A lone tryptophan, set in a helix one turn from a histidine, marks this site on the target, a CopG-family ribbon-helix-helix protein from Hyphomicrobiales. The binder is a nanobody, numbered sequentially along its chain. All structures here are computed, and every gain or loss is likewise an estimate rather than a measurement.

Target sequence: MTKQTKTVHKKSRGRPAGVKFGETIPARFEPGTVADLDKWAATHSVSRSEAIRRLVEIGLKVKK

Starting nanobody: EVQLQASGGGLVQAGGSLRLSCAASRSISDDLYLGWYRQAPGKQRELVASILISGSISYPDSVKGRFAISRDNAENTVYLQMNSLKPEDTAVYYCNTEDRNFEVFWGQGTQVTVSS

Computed backbone of the complex, before any changes:
Amino acid sequence: MTKQTKTVHKKSRGRPAGVKFGETIPARFEPGTVADLDKWAATHSVSRSEAIRRLVEIGLKVKK
Amino acid sequence: EVQLQASGGGLVQAGGSLRLSCAASRSISDDLYLGWYRQAPGKQRELVASILISGSISYPDSVKGRFAISRDNAENTVYLQMNSLKPEDTAVYYCNTEDRNFEVFWGQGTQVTVSS
Repeated sequence: MTKQTKTVHKKSRGRPAGVKFGETIPARFEPGTVADLDKWAATHSVSRSEAIRRLVEIGLKVKK
Repeated sequence: EVQLQASGGGLVQAGGSLRLSCAASRSISDDLYLGWYRQAPGKQRELVASILISGSISYPDSVKGRFAISRDNAENTVYLQMNSLKPEDTAVYYCNTEDRNFEVFWGQGTQVTVSS
């Protein structure tokens, strides 16, 4: 099964130097989680998307 | 439960350099996040450099290539090296950290003034 939604991807996409985001991963979050994400983002002066990326990276590195 | 002391600000000519220091009252080697921010009069505070516990370092385009964040875990200190300074870099600079309980602590600001 192939979910190729590629045309726009090819149009402007390439991987020029400096492009850091390789794959779009859709996900749903509960409203409370979104509120927490937005609070974290505001505290750290980043966008919601950047907050998600940073928190996932933190979570993958932190061992409990 | 950490006290952060930012220092190293001052007056510098455009094109010059400064190194800011942020000394922590405890080890910060296990903190989730270390950051430098700045706020100019009448403007919102903005992020200028960060290190995640993963080791990832990030800068906004406005300072990329000119500023460098680093740390010395033995001295519990975070640094911001600022090169090729411009008048628009004039601001109060703040450091922060986020501990493993997701609590954020801010240092007092240090003034950086870049004259043309």

In the starting model, the target's Trp40 and His44 meet the binder's Tyr33 (CDR1) and Glu98 (CDR3), while framework Tyr37 hydrogen-bonds to the backbone of that histidine. The binder's CDR2 lies along a second helix, which presents the target's Arg54, Glu57, Ile58 and Lys61.

## Candidate 1: CDR3

Arg100→Gly/Phe102→Ile is expected to hurt badly. The binder's Arg100 hydrogen-bonds to the backbone of the target's Lys63, and Phe102 only grazes the target's Trp40 and Leu55. The variant has no reliable placement on the target. Glycine cannot supply that side-chain bond and may loosen the loop, but either substitution could be responsible.

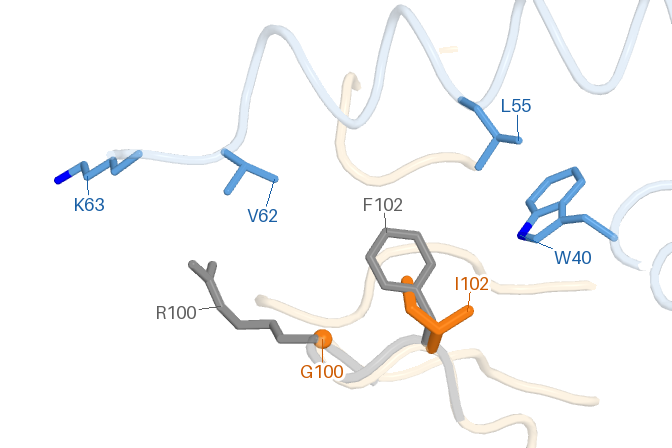
Arg100→Gly/Phe102→Ile near the target's Trp40, Leu55 and Lys63, with old side chains gray, new ones orange and target residues blue. Dashes in these pictures mark polar contacts in a single prediction; the text follows the consensus of the predictions, so the two can differ.

## Candidate 2: position 50

With Ser50→Pro, the change is expected to hurt severely. This serine, at the start of CDR2, hydrogen-bonds to the target's Arg54, and with proline the model finds no convincing complex. Proline lacks both the hydroxyl and a backbone NH, so it may disturb the binder's strand as well as removing the bond.

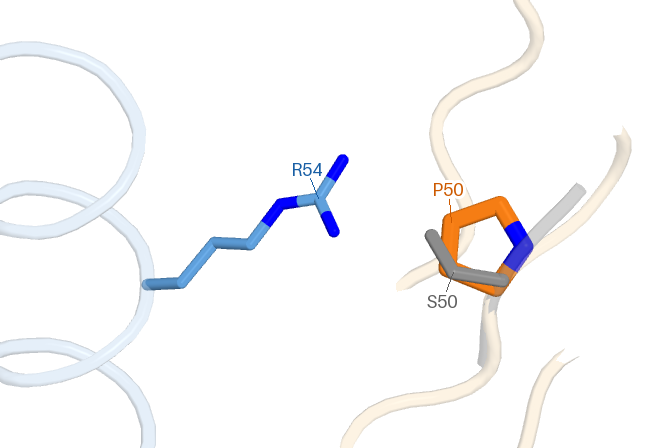
Ser50→Pro beside the target's Arg54.

## Candidate 3: all three CDRs

Tyr33→Trp/Ser50→Tyr/Glu98→Asp is expected to help, and becomes the best design so far. Trp33 keeps the packing against the target's Trp40 and His44, with a broader ring. Tyr50 retains the bond to the target's Arg54, also lies against it, and reaches the target's Glu50 with a new hydrogen bond.

The shorter Asp98 bonds to and rests on His44 but gives up Trp40, and the binder's Arg100 loses its backbone bond. The larger aromatics plausibly outweigh those losses, though the credit cannot be divided among the three substitutions.

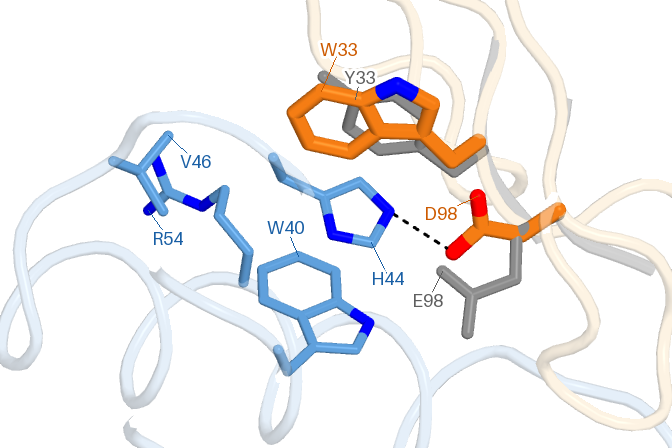
Tyr33→Trp and Glu98→Asp with the target's Trp40, His44, Val46 and Arg54.

## Candidate 4: CDR1 and CDR3

Leu32→Tyr/Val104→Ile is expected to hurt a great deal. The binder's Leu32 sits against the target's Ile58, and Val104 against the target's Thr43. Both replacements are larger, so crowding is a possible cause, but the predicted complex is too uncertain to show where.

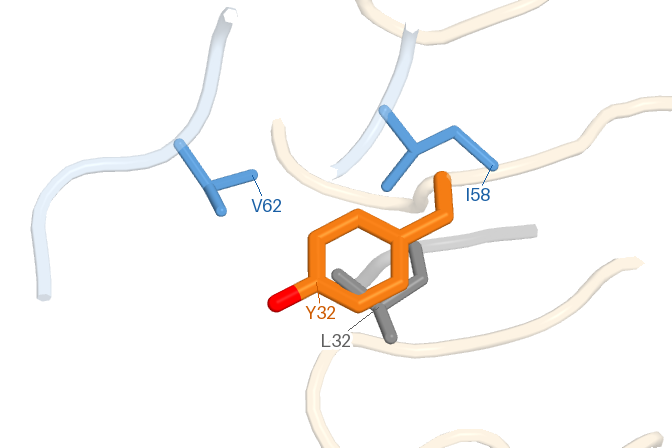
Leu32→Tyr near the target's Ile58 and Val62.

## Candidate 5: CDR2 and CDR3

The pair Ser54→Glu/Phe102→Ile is expected to hurt sharply, and yields no dependable docking. In the best design so far, the binder's Ser54 hydrogen-bonds to the target's Glu57, and Phe102 rests on the target's Leu55. Glutamate would put one negative charge beside another, while isoleucine removes the ring. Both substitutions remain suspects.

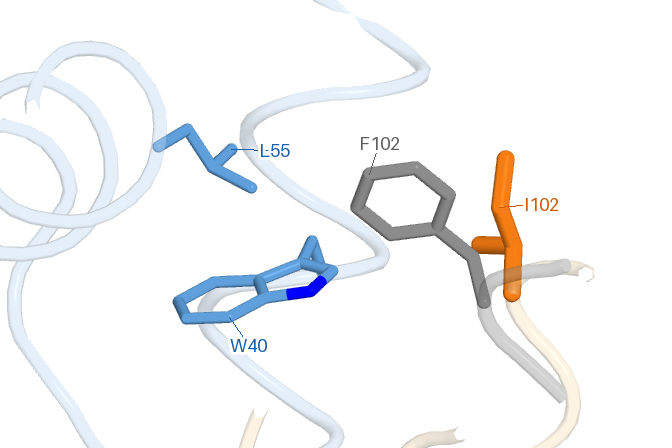
Phe102→Ile laid onto the earlier design's pose, near the target's Trp40 and Leu55.

## Candidate 6: positions 33, 52 and 98

Trp33→Tyr/Leu52→Val/Asp98→Trp is expected to hurt heavily, with no clear binding arrangement. Valine shortens a side chain that spans the target's Arg54, Glu57 and Ile58. Tryptophan replaces the small acid bonded to the target's His44 with a bulky ring. Since Tyr33 works in the starting model, the other two substitutions seem likelier causes.

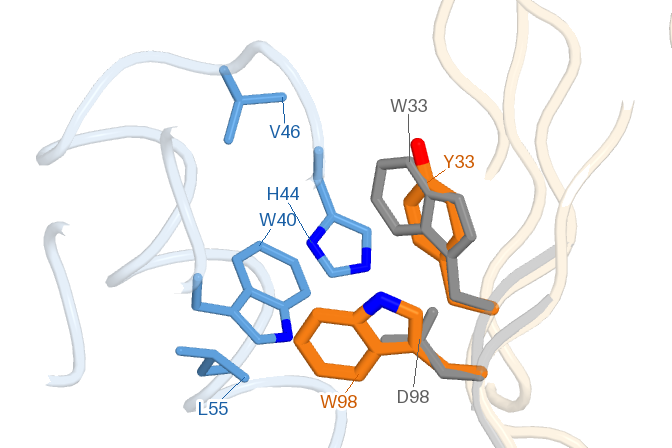
Asp98→Trp and Trp33→Tyr laid onto the earlier pose, with the target's Trp40, His44, Val46 and Leu55.

## Candidate 7: positions 56 and 98

Ser56→Lys/Asp98→Phe is also expected to hurt greatly. The binder's Ser56 hydrogen-bonds to the target's Glu57, and Asp98 to the target's His44. Lysine could in principle pair with the glutamate, whereas phenylalanine cannot replace the bond to histidine. That points tentatively to position 98, although there is no trustworthy complex to inspect.

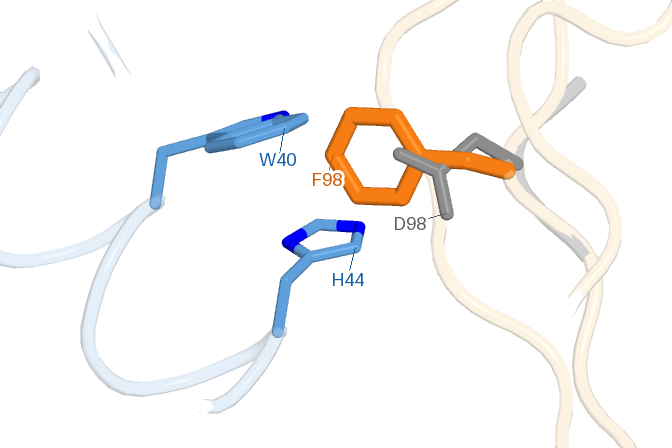
Asp98→Phe laid onto the earlier pose, beside the target's Trp40 and His44.

## Candidate 8: positions 52 and 104

Leu52→Tyr/Val104→Gln is expected to hurt by a wide margin, and the binder's placement becomes uncertain. Leu52 lies close against the target's Arg54, Glu57 and Ile58, where a tyrosine ring may not fit. Glutamine also puts a longer, polar group where valine meets the target's Thr43.

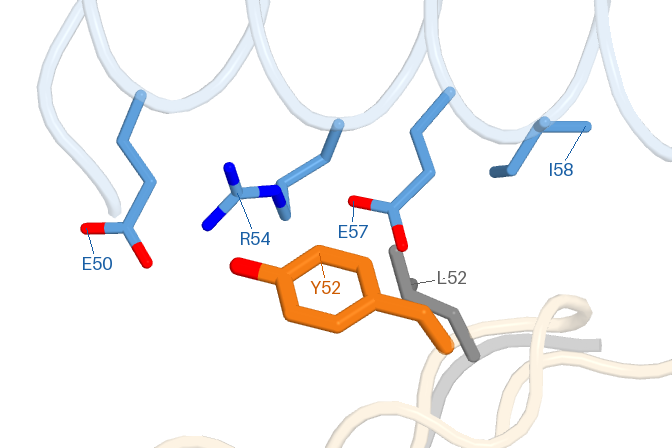
Leu52→Tyr laid onto the earlier pose, among the target's Glu50, Arg54, Glu57 and Ile58.

## Candidate 9: position 52

On its own, Leu52→Ile is expected to help, and it is carried forward. Isoleucine touches the same target residues, Arg54, Glu57 and Ile58, while the binder's Ser54 stops packing against Glu57. These contacts do not explain the gain. Branching nearer the backbone may suit the local shape while preserving leucine's volume.

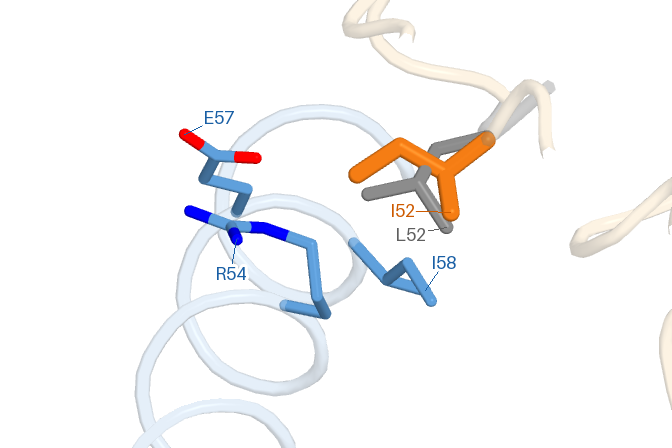
Leu52→Ile against the target's Arg54, Glu57 and Ile58.

## Candidate 10: position 53

Ile53→Trp is expected to hurt considerably. In CDR2, isoleucine contacts the target's Ile58, Lys61 and Val62, and tryptophan keeps only the last two. Elsewhere the binder gains contacts: Ser54 with the target's Glu57, Asp98 with Trp40, and Phe102 with Leu55. The double ring may be awkward here, but the contacts alone do not account for so large a drop.

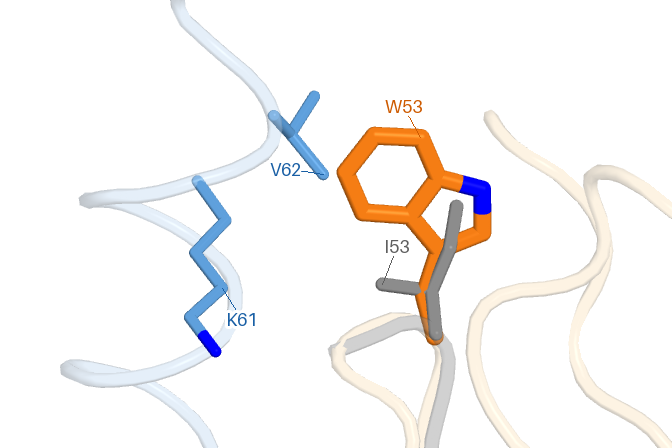
Ile53→Trp near the target's Lys61 and Val62, with the old binder laid onto the new pose.

## Candidate 11: positions 33, 50 and 98

Together, Trp33→Glu/Tyr50→Ser/Asp98→Leu are expected to hurt severely, leaving no credible complex. They remove the ring against the target's Trp40 and His44, the tyrosine reaching the target's Glu50 and Arg54, and the acid bonded to His44. Any of these losses could matter.

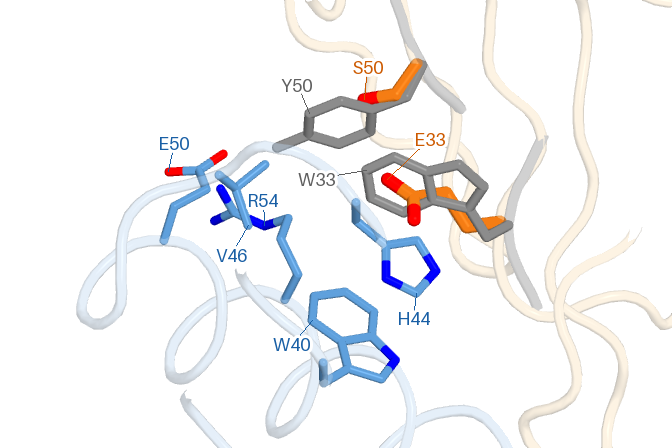
Trp33→Glu and Tyr50→Ser laid onto the earlier pose, with the target's Trp40, His44, Val46, Glu50 and Arg54.

## Candidate 12: position 33

Trp33→Glu alone is expected to hurt badly, and again the binder finds no settled position. This substitution is therefore enough to produce a loss like the previous one. The target's Trp40 and His44 appear to need a broad ring against them, which a flexible, charged side chain cannot provide.

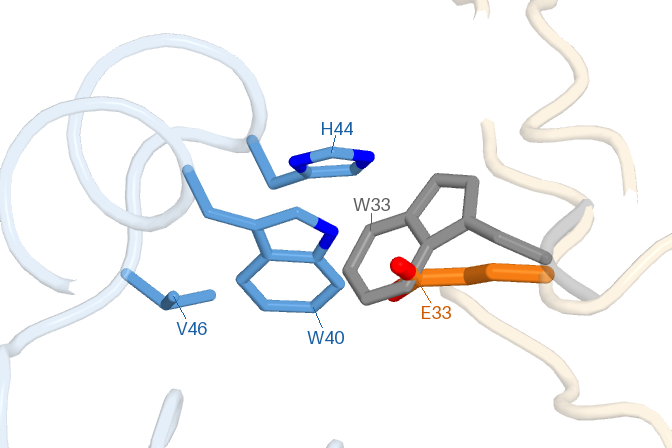
Trp33→Glu laid onto the earlier pose, beside the target's Trp40, His44 and Val46.

## Candidate 13: positions 54 and 58

Ser54→Asn/Ser58→Ala is expected to hurt, though less drastically. The binder's Asn54 lies against the target's Lys61, as serine does. Ala58 loses the serine's faint contact with the target's Glu50. So little changes that the cause is unclear.

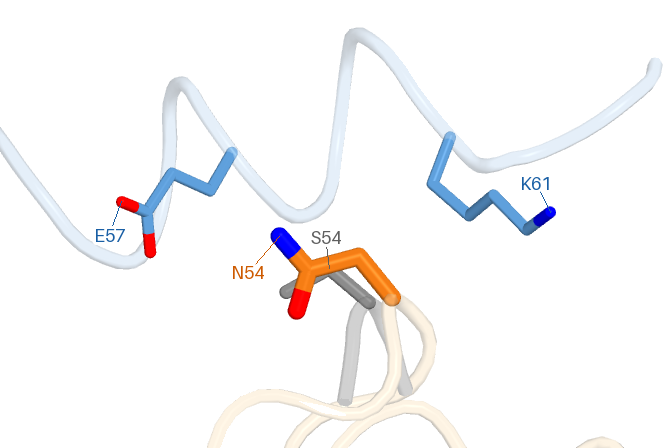
Ser54→Asn near the target's Glu57 and Lys61.

## Candidate 14: positions 53 and 56

Ile53→Tyr/Ser56→Arg is expected to help, and becomes the best design so far. Arg56 turns serine's hydrogen bond to the target's Glu57 into a salt bridge. It also lies along that residue and the target's Arg54, despite the nearby like charge. Tyr53 rests on the target's Lys61 and Val62 but leaves Ile58, so losing that contact cannot by itself explain the result with Trp53.

The binder's Tyr50 now packs against the target's Glu50, Ser54 against Glu57, and Asp98 bonds to Trp40. The salt bridge is an attractive explanation, but neither substitution is tested alone.

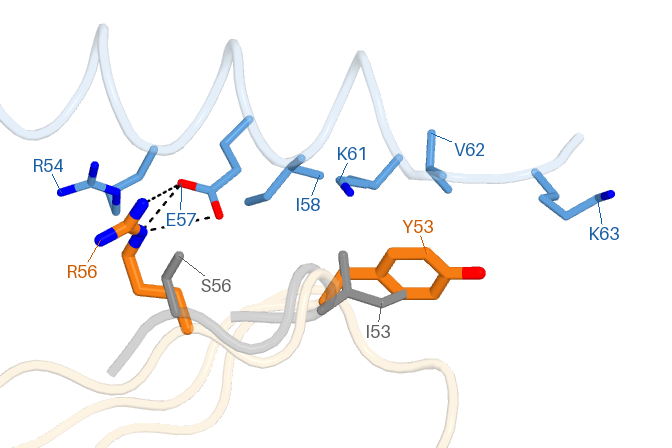
Ile53→Tyr/Ser56→Arg with the target's Arg54, Glu57, Ile58, Lys61 and Val62.

## Candidate 15: positions 50, 54 and 104

Tyr50→Leu/Ser54→Gly/Val104→Leu is expected to hurt heavily, and no reliable complex emerges. The binder gives up the hydroxyls that bond to the target's Glu50 and Glu57, and puts a larger side chain at the target's Thr43. Leaving those acids without their partners may be the problem.

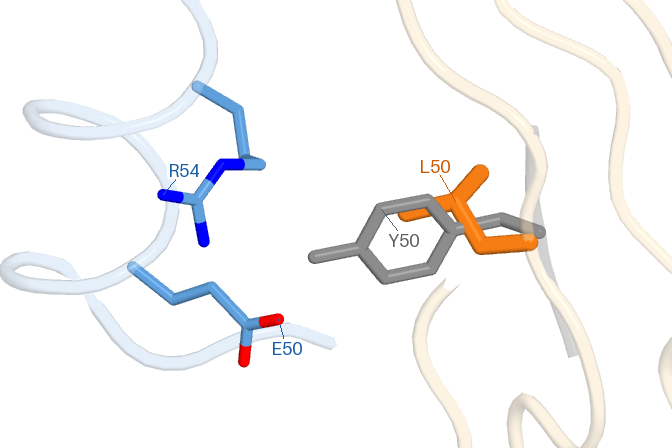
Tyr50→Leu laid onto the earlier pose, beside the target's Glu50 and Arg54.

## Candidate 16: positions 32, 54 and 102

Three smaller side chains, Leu32→Val/Ser54→Gly/Phe102→Leu, are expected to hurt greatly. Val32 still meets the target's Ile58 and Leu102 the target's Leu55, but Gly54 loses the target's Glu57 and only brushes Lys61. The binder's Tyr37 also loses its backbone bond to the target's His44, and Tyr50 its packing on the target's Glu50, suggesting a looser fit across the site.

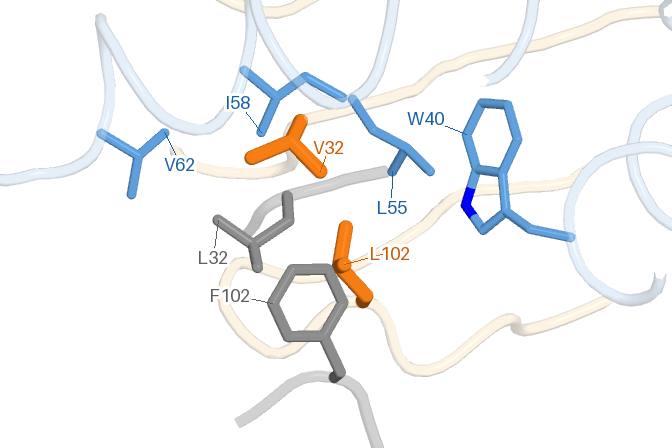
Phe102→Leu and Leu32→Val with the target's Trp40, Leu55, Ile58 and Val62.

## Candidate 17: positions 53 and 54

Tyr53→His/Ser54→Glu is expected to hurt sharply, with no convincing placement. Histidine offers less surface to the target's Lys61 and Val62, and glutamate replaces the serine bonded to the target's Glu57. Both candidates carrying Glu54 fare poorly, which fits charge repulsion without isolating it.

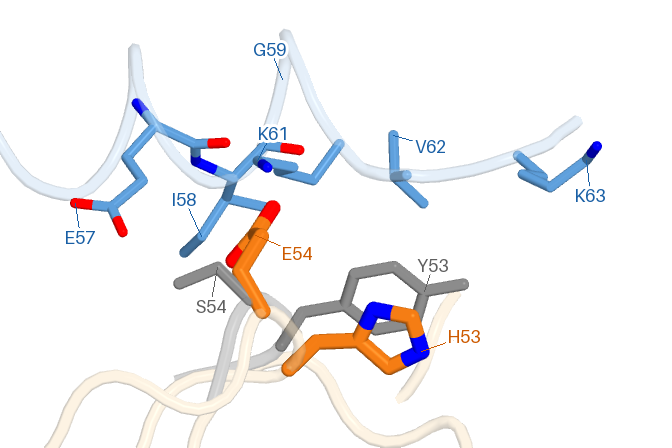
Tyr53→His/Ser54→Glu laid onto the earlier pose, near the target's Glu57, Ile58, Lys61 and Val62.

## Candidate 18: positions 33, 34 and 98

Trp33→Tyr/Leu34→Asn/Asp98→Glu is expected to hurt a great deal, and the docking is unresolved. Tyr33 and Glu98 restore the starting pair facing the target's Trp40 and His44. Leu34 has no lasting target contact, but this position usually points into a nanobody's core, where asparagine could be disruptive. Alternatively, the old pair may no longer suit the altered CDR2.

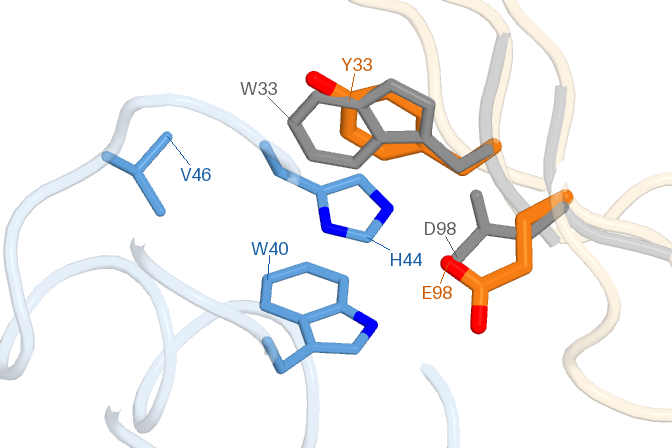
Asp98→Glu and Trp33→Tyr laid onto the earlier pose, with the target's Trp40, His44 and Val46.

## What the predictions favor

The best design overall is candidate 14, carrying Tyr33→Trp/Ser50→Tyr/Leu52→Ile/Ile53→Tyr/Ser56→Arg/Glu98→Asp. It is predicted to be far better than the start, with moderate confidence in the modelled interface.

Final sequence: EVQLQASGGGLVQAGGSLRLSCAASRSISDDLWLGWYRQAPGKQRELVAYIIYSGRISYPDSVKGRFAISRDNAENTVYLQMNSLKPEDTAVYYCNTDDRNFEVFWGQGTQVTVSS

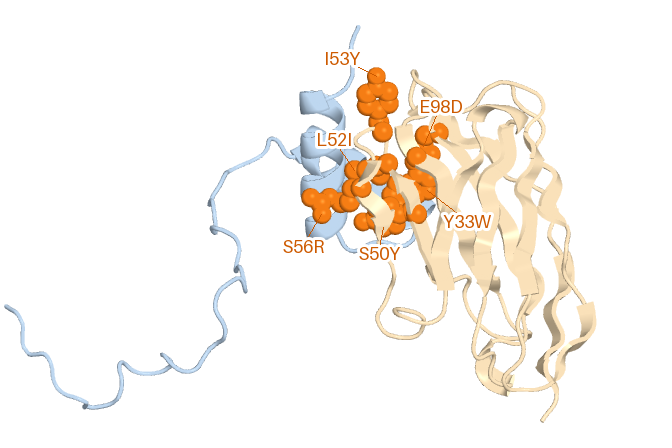
The whole final complex, with the target pale blue, the binder pale orange and side chains that differ from the start as orange spheres.

At the target's Trp40 and His44, the predictions favor a large aromatic at binder position 33 and a short acid at 98, with Tyr37 bonding to the histidine's backbone. Along the second helix, they favor a tyrosine at 50 that reaches the target's Glu50, isoleucine at 52 against Glu57 and Ile58, and tyrosine at 53 over Lys61 and Val62. The target's Glu57 is best served by the binder's small Ser54 together with Arg56.

Around the edges, the favored design keeps the binder's Leu32, Phe102 and Val104 against the target's Ile58, Leu55 and Thr43, respectively. Its Arg100 bonds to the backbone of the target's Lys63 in the final model.

The clearest things to avoid in the binder are glutamate at 33, proline at 50 and tryptophan at 53, each predicted to be very damaging alone. Bulky hydrophobics at 98, glutamate or glycine at 54, and valine or tyrosine at 52 also look unfavorable, though they appear only alongside other substitutions.